Side-chain replacements in a nanobody against a Chloroflexota nucleotidyltransferase

The target is a nucleotidyltransferase family protein from a Chloroflexota bacterium, possibly a single domain of it. All structures and changes in binding described here come from computation, not experiment.

Target: MLAAVILAAGGSSRMGRPKQLLKFRGTSLLRRAIDTAQAVPTDQVIVVLGHAADQLLLECQPTNATVVLNDQWMEGVSTSLRGGLAAVSSEARGVFIYPADMPLVTPEALRELAHRQWVSGRPAAMTEAGGVRGVPVFITRSLFPALMIQEGDVGGAQYLRAHPESVEAVHFNDPDLVRDVDRPEDYARLLELDPDAEFA

Starting nanobody: QVQLQESGGGLVQAGGSLRLSCAASGSGFSIYNAGWYRQAPGKQRELVAAILNDGSTIYANSVKGRFTISRDNAANTVYLQMNSLKPEDTAVYYCNVLARISRRLLLAYWGQGTQVTVSS

This is the structural model for those sequences.
């Protein structure tokens, strides 16, 4: 059994509106992240919401995703990670973790992370693309206790970078795989890939 | 575990009214958000109306002014009053409830659906 934790609790101060609701190819970034996790497939999709949660809940309701509300989201990503991991089914051997603002993550990339973790025997796998190591990551249950005690802005990727002995680094040739949307110009670049883009 | 039972569907002439009900049963939950979705043959399921935790409501443009969503938290029941019905409203109507299971955990539940048929 595999789970996914989609981190969507952060504010969107640089965007001026909830970036999780921005559309790409007809679907919100949040809905795309949920759809990607379901297409792996995963047996449980968990979405962690915080800022603007009530607006975002409408994207989650039709998907059967488990929703975790994090009212401590301003205290750092570790609070969202703890909330998400606490909701993972006891039957899951491991969990994918990635933010909703990475719309080009694919089910194939997630499958490769889980496969490489299994073959390597290490407790985690993490993405290496565009010259950096980061999210998405795949983390086995053996690492949950260490992640549950992290504080501040320490998420799954930050923890794994500090503990490379526990991690299978998985290289992907396409740097777009890990492109995030944080500023309006990031979204504008994303829309260059969308034949159905509309002006808001 | 939460179970949803819809009622109130049926056959009605154009211009008529129906009131759909969705009763949520089970223990250890409260209704956070609720909504009604519909699916016509050959079409995707679409949102008709939602009522949020803060009491605010959302309606599809095609039903604004004709449909009213409401909830009775004491009875764990969600309603859809449908007035001025049109043949285009013909669909299976599904109740969707986002239930709060614990302080931070929300789970979505679906009813089995109730048929609404509007004859011309």
């Amino acid at each position: 059994m595999l789970a996914a934790v989609i981190l969507a609790a952060g504010g969107s101060s640089r965007m001026g509106r909830p970036k999780q609701l921005l559309k790409f190819r007809g679907t919100s970034l949040l809905r795309r992240a949920i759809d990607t996790a379901q297409a792996v497939p995963t047996d449980q999709v968990i979405v962690v919401l915080g800022h603007a949660a009530d607006q975002l809940l409408l994207e989650c309701q039709p998907t059967n995703a488990t929703v975790v509300l994090n009212d401590q989201w301003m205290e750092g990503v570790s609070t969202s990670l703890r909330g998400g991991l606490a909701a993972v089914s006891s039957e899951a051997r491991g969990v994918f973790i990635y933010p909703a603002d990475m719309p080009l993550v694919t089910p194939e990339a997630l499958r490769e992370l889980a496969h490489r973790q299994w073959v390597s025997g290490r407790p985690a796998a993490m993405t290496e693309a565009g010259g950096v190591r980061g999210v998405p990551v795949f983390i086995t249950r053996s690492l949950f206790p260490a992640l549950m005690i992290q504080e501040g802005d320490v998420g799954g990727a930050q923890y794994l970078r500090a503990h490379p002995e526990s991690v299978e680094a998985v290289h992907f040739n396409d740097p777009d795989l890990v492109r995030d949307v944080d500023r309006p110009e990031d979204y504008a670049r994303l829309l260059e890939l969308d034949p159905d883009a509309e002006f808001a | 575990q939460v179970q949803l039972q819809e009622s109130g569907g049926g056959l009605v002439q154009a211009g008529g009214s129906l009131r759909l009900s969705c009763a949520a049963s089970g223990s250890g939950f409260s209704i956070y958000n609720a909504g009604w979705y519909r699916q016509a043959p050959g079409k995707q399921r679409e949102l008709v109306a939602a009522i949020l935790n803060d009491g605010s409501t959302i309606y599809a443009n095609s039903v604004k002014g004709r449909f009213t969503i409401s909830r009775d938290n004491a009875a764990n029941t969600v309603y859809l009053q449908m007035n001025s019905l049109k043949p285009e409203d013909t669909a299976v109507y599904y109740c969707n409830v986002l239930a709060r299971i614990s302080r931070r955990l929300l789970l979505a539940y679906w009813g089995q659906g109730t048929q609404v048929t509007v004859s011309s």

Residues are numbered sequentially along each chain, without an antibody numbering scheme. The nanobody's CDR3 lies along a target strand, where binder R104 and L106 form backbone hydrogen bonds with target L69 and V67, and R104 makes a salt bridge to target D71. On the neighbouring target helix, D54 and Q61 take hydrogen bonds from binder Y32, N33 and N96, while L57 and L58 meet binder L98 and I58, respectively. Framework W110 rests against target P62. Each trial modifies the incumbent, the best design so far.

1. L107K raises predicted affinity and is carried forward. In CDR3, the leucine lay against target T66, whereas the lysine only grazes N64, A65 and T66. This polar patch may suit a flexible, charged side chain better than a hydrophobic one, although no salt bridge appears.

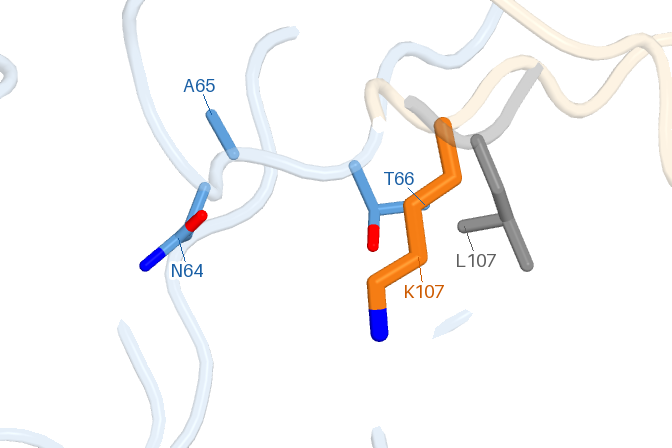
L107K beside target N64, A65 and T66, with the old side chain gray, the new one orange and target residues blue. In every panel, a dashed line is a polar contact in that particular model; the text counts only contacts that most of the models share.

2. R100E ranks higher and joins the incumbent. Neither arginine nor glutamate at this CDR3 position holds a steady contact with the target. Elsewhere, binder Y32 gains contact with target L69 and binder N33 loses its hydrogen bond to Q61, but these shifts do not clearly explain the gain.

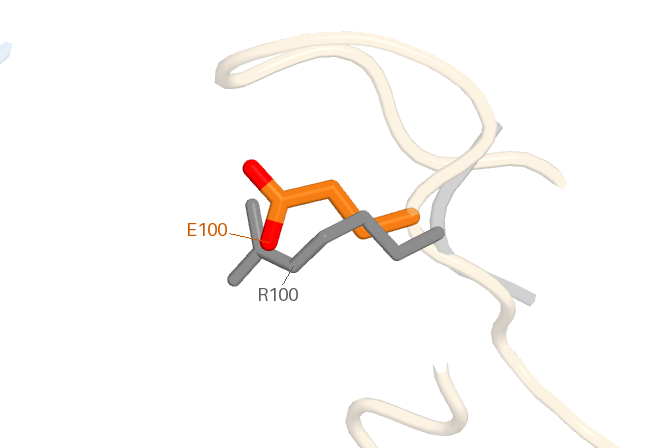
R100E, with no target residue near enough to be drawn.

3. A108I leaves predicted binding essentially unchanged and is not kept. The CDR3 alanine touched target Q61, and isoleucine reaches T63 and A65 as well. Binder N33 regains its bond to Q61 while binder L98 loses contact with that residue, so gains and losses may cancel.

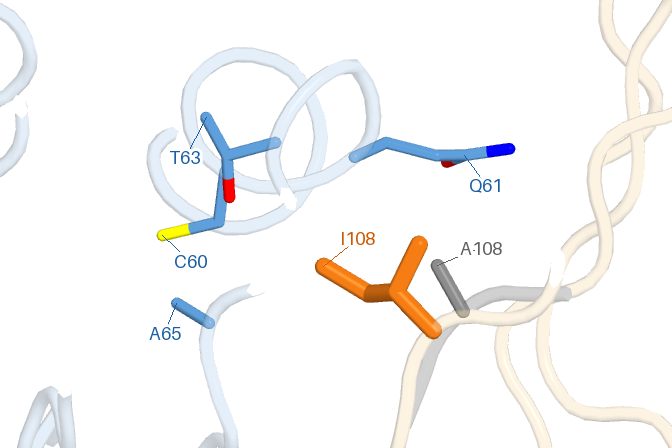
A108I with target C60, Q61, T63 and A65.

4. N53S/R104G is predicted to be harmless, but offers no advantage, so the incumbent stays. Position 53 in CDR2 has no steady contact either way. Glycine at 104 gives up the salt bridge to target D71 and side-chain contact with L69, yet keeps the backbone hydrogen bond to L69. The main chain seems to matter most here.

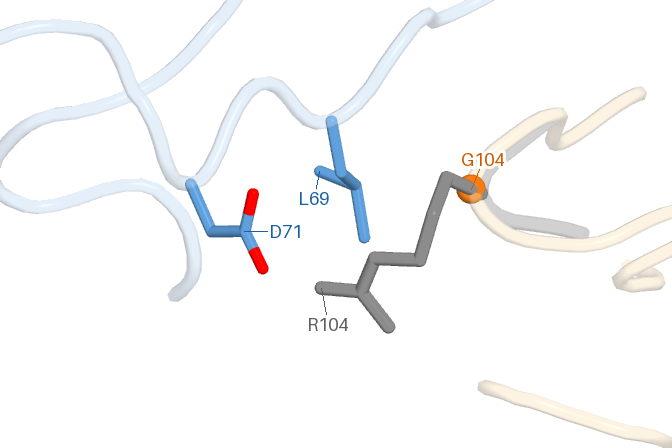
R104G with target L69 and D71.

5. G35P/L105A comes out behind in the prediction and is dropped. Proline in CDR1 presses against target L58 and Q61, where glycine only brushed Q61. Alanine in CDR3 loses the leucine's contact with target T66, and binder Y32 loses its hydrogen bond to D54. Backbone strain from proline or the lost contacts could be responsible.

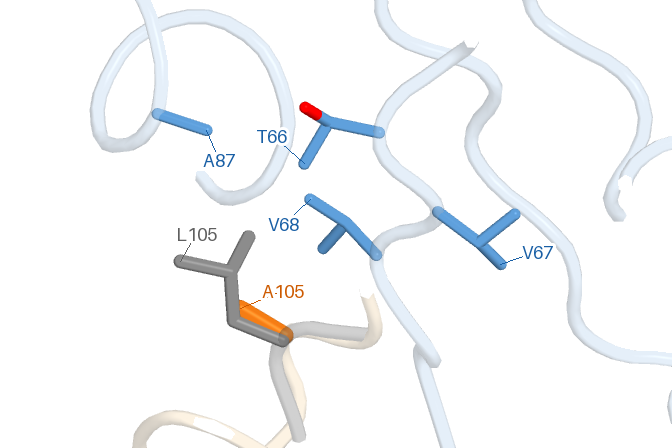
L105A with target T66, V67, V68 and A87.

6. With N33S/V97W, predicted affinity falls sharply, and the pair is discarded. Serine in CDR1 forms a hydrogen bond to target Q61, which the incumbent's asparagine only skims. Tryptophan in CDR3 finds no steady target contact, where valine lightly touched Q61. The contacts do not explain the loss, though the bulky ring might disturb the nanobody's own structure.

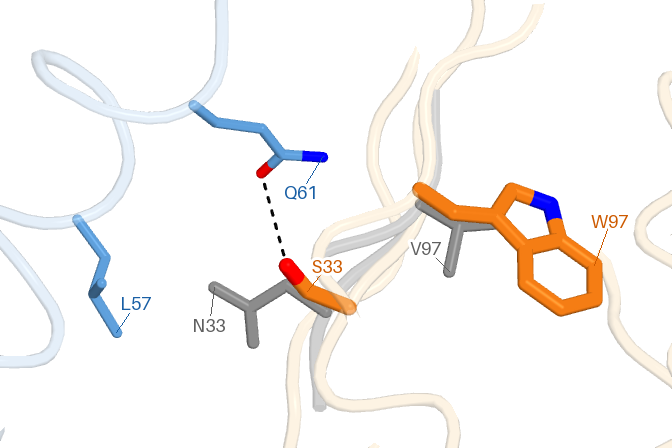
N33S/V97W with target L57 and Q61.

7. L98V/A108I improves predicted binding, and both replacements are adopted. Valine keeps the leucine's contacts with target L57 and Q61, while isoleucine extends from Q61 to C60 and T63. Binder N33 and W110 gain hydrogen bonds to target Q61 and N64, respectively. Since A108I alone was neutral in trial 3, the gain appears to need valine, whose smaller size may let these CDR3 residues settle together against the helix.

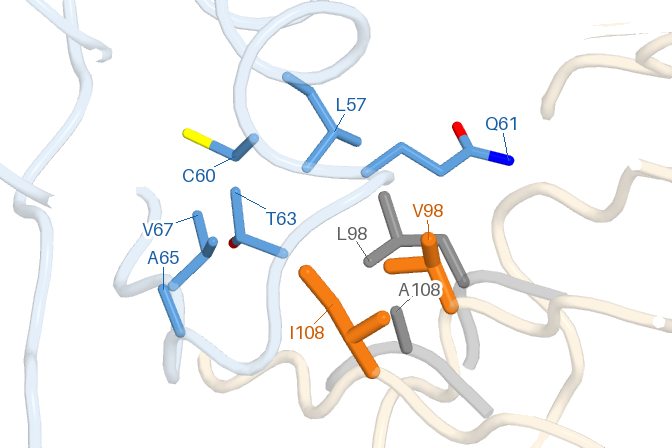
L98V/A108I with target L57, C60, Q61, T63, A65 and V67.

8. L52Y/N96M ranks lower and is set aside. The nanobody takes a different pose, in which the CDR2 tyrosine meets target S90 and hydrogen-bonds to R141, replacing the leucine's contact with L58. The CDR3 methionine lies against target A86 and lacks the asparagine's bonds to the backbone and side chain of Q61. Losing that polar anchor, or adding bulk at 52, may disfavor the original pose.

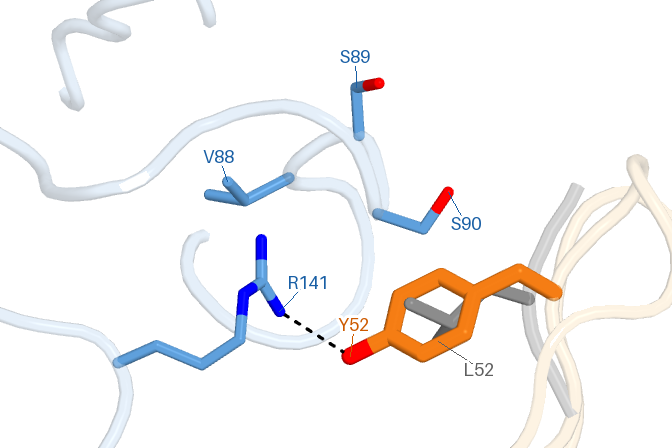
L52Y with target V88, S89, S90 and R141, the old binder superimposed on the new pose.

9. I58L makes no appreciable difference to predicted affinity, and isoleucine stays. Either side chain at this CDR2 position lies against the target's L58, suggesting a hydrophobic contact that tolerates different branching.

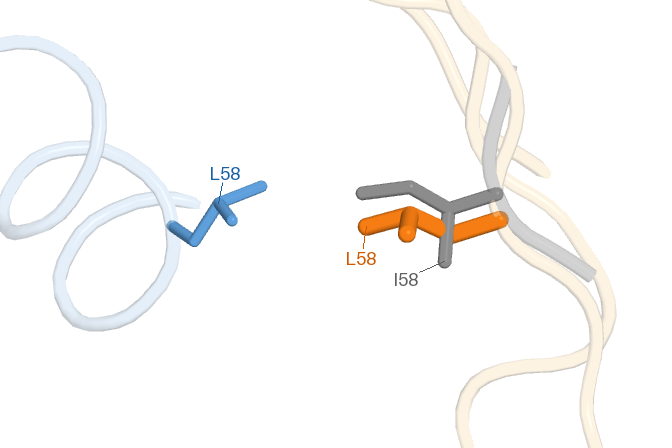
Binder replacement I58L with target L58.

10. L52P/E100R comes out ahead in the prediction and becomes the incumbent. Proline has less contact with target L58 than leucine did, and the restored arginine just reaches L69. The backbone of binder A34 gains a hydrogen bond to target Q61, while binder Y32 leaves L69. Proline may shape CDR2 so that CDR1 sits better, a reading consistent with the earlier preference for glutamate at 100, but its effect is not isolated.

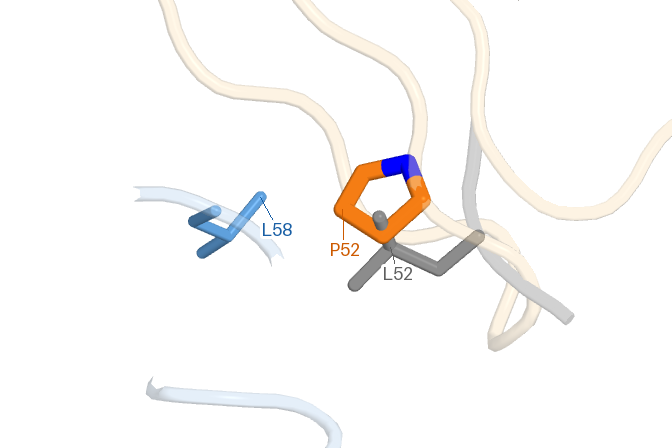
L52P with target L58.

11. L106I is predicted to be very harmful and is rejected. Like leucine, isoleucine in this CDR3 position touches target L57, V67 and L69 and keeps the backbone bond to V67. However, binder N33 loses its bond to Q61, and binder P52 takes over from I58 against target L58. Branching next to the backbone may fit poorly between the target's helix and strand, shifting the other loops.

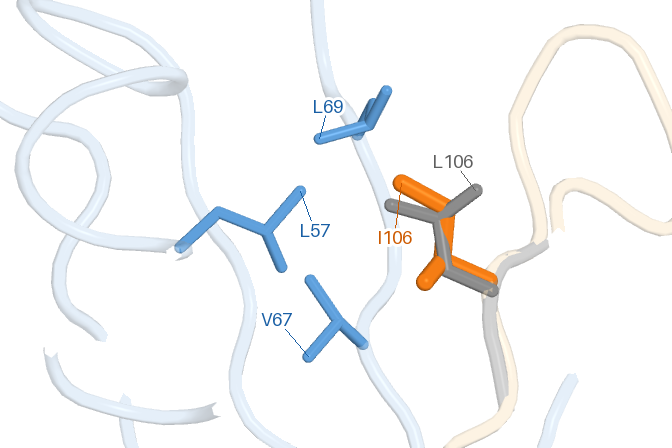
L106I with target L57, V67 and L69.

12. R103F/L106I ranks far lower in the prediction, leaving the incumbent in place. Phenylalanine in CDR3 cannot retain the arginine's salt bridge to target D71, and isoleucine again keeps the leucine's partners. Because L106I alone causes a large drop, the value of the salt bridge remains uncertain.

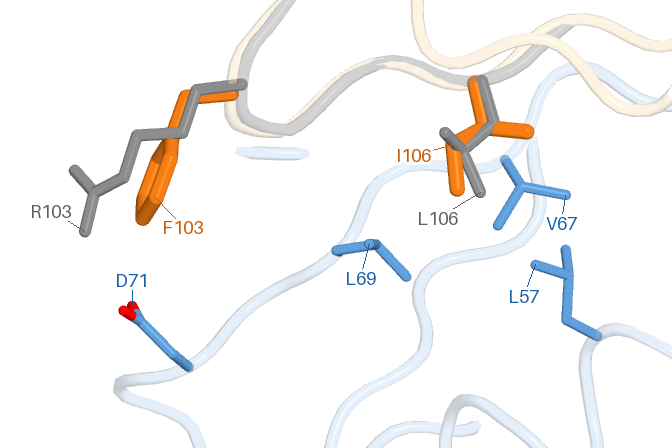
R103F/L106I with target L57, V67, L69 and D71.

13. L105R/K107T greatly reduces predicted binding and is not retained. Leucine lightly touched target T66, V67, V68 and A87, whereas arginine settles against A87. Threonine loses the lysine's faint contact with T66. A charge may be unwelcome on the largely nonpolar surface facing 105, or the lysine may be missed; the trial cannot separate these.

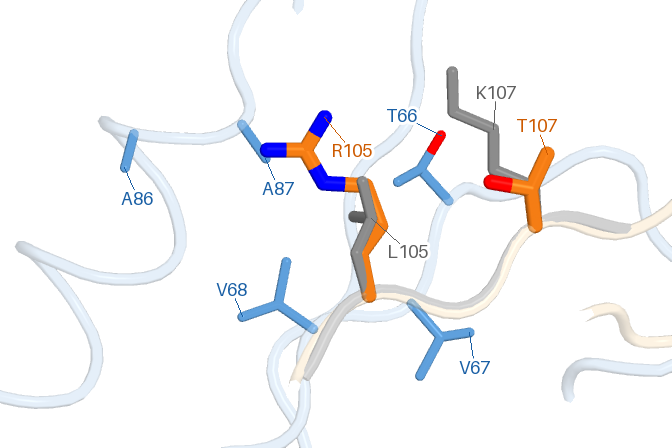
L105R/K107T with target T66, V67, V68, A86 and A87.

14. For G35S/V98Q, predicted affinity falls steeply, and neither replacement is kept. Serine turns the glycine's slight contact with target Q61 into a hydrogen bond. Glutamine retains the valine's partners and adds bonds to Q61 and the backbone of target L57. Meanwhile binder N33 and A34 lose their bonds to Q61, and binder I58 leaves target L58. The new polar groups seem to displace an arrangement that already satisfied Q61.

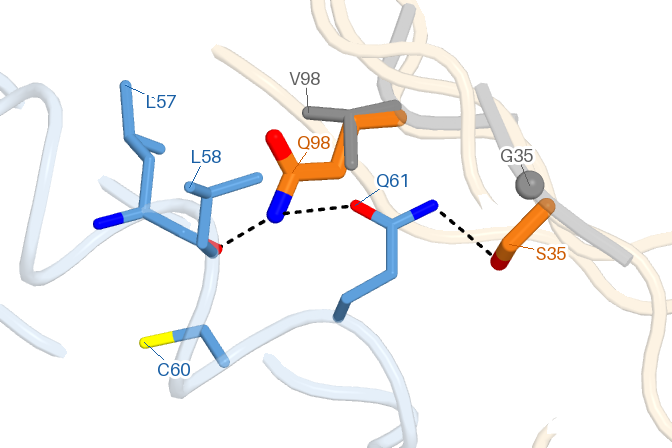
G35S/V98Q with target L57, L58, C60 and Q61.

15. V98L/K107L reduces predicted binding, so the incumbent stands. Both positions return to their starting leucines: 98 touches target L57 but no longer Q61, and 107 again lies against T66. Binder W110 loses its hydrogen bond to the backbone of target T63. The result agrees with trials 1 and 7, without showing each reversal's share.

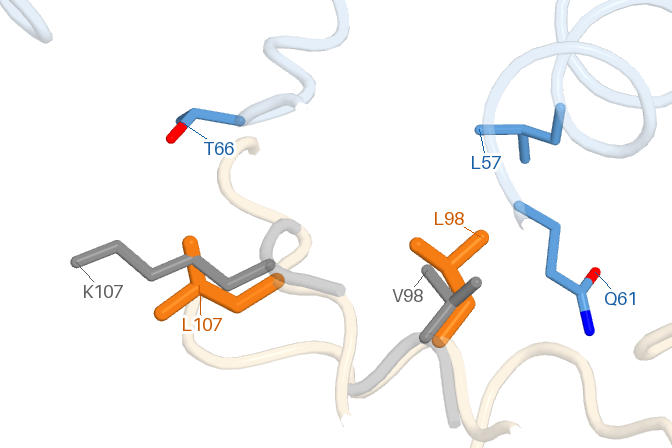
V98L/K107L with target L57, Q61 and T66.

The best design is that of trial 10, which differs from the start by L52P/L98V/L107K/A108I. It ranks far higher in predicted binding, and its interface is modelled with confidence.

Final nanobody: QVQLQESGGGLVQAGGSLRLSCAASGSGFSIYNAGWYRQAPGKQRELVAAIPNDGSTIYANSVKGRFTISRDNAANTVYLQMNSLKPEDTAVYYCNVVARISRRLLKIYWGQGTQVTVSS

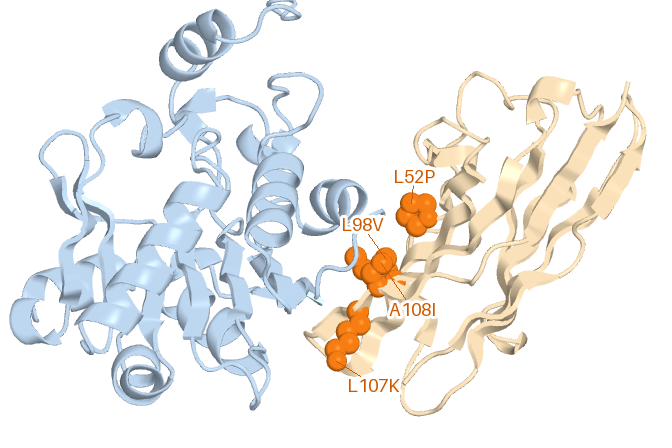
The final complex, with the target pale blue, the binder pale orange and side chains that differ from the start as orange spheres.

Against this target, the predictions favor a CDR3 whose backbone pairs with target V67 and L69, with leucine at binder 106 lying among L57, V67 and L69. They also favor hydrogen bonds to target Q61 from binder N33, N96 and the A34 backbone, flanked by a compact valine at 98 together with isoleucine at 108. Binder 58 can offer either isoleucine or leucine to target L58, and 107 does better with lysine than leucine. At the margins, the best model has binder Y32 bonded to target D54, Y37 and W110 against P62, and R103 and R104 paired with D71, though the R104 side chain appears dispensable. Proline at 52 is supported only alongside arginine at 100.

The clearest replacement to avoid is isoleucine at 106. Paired trials also caution against replacing G35, N96 or L105, placing a large ring at 52 or 97, or putting a polar side chain at 98. Added contacts alone are a poor guide to predicted affinity, especially when they displace existing bonds to target Q61.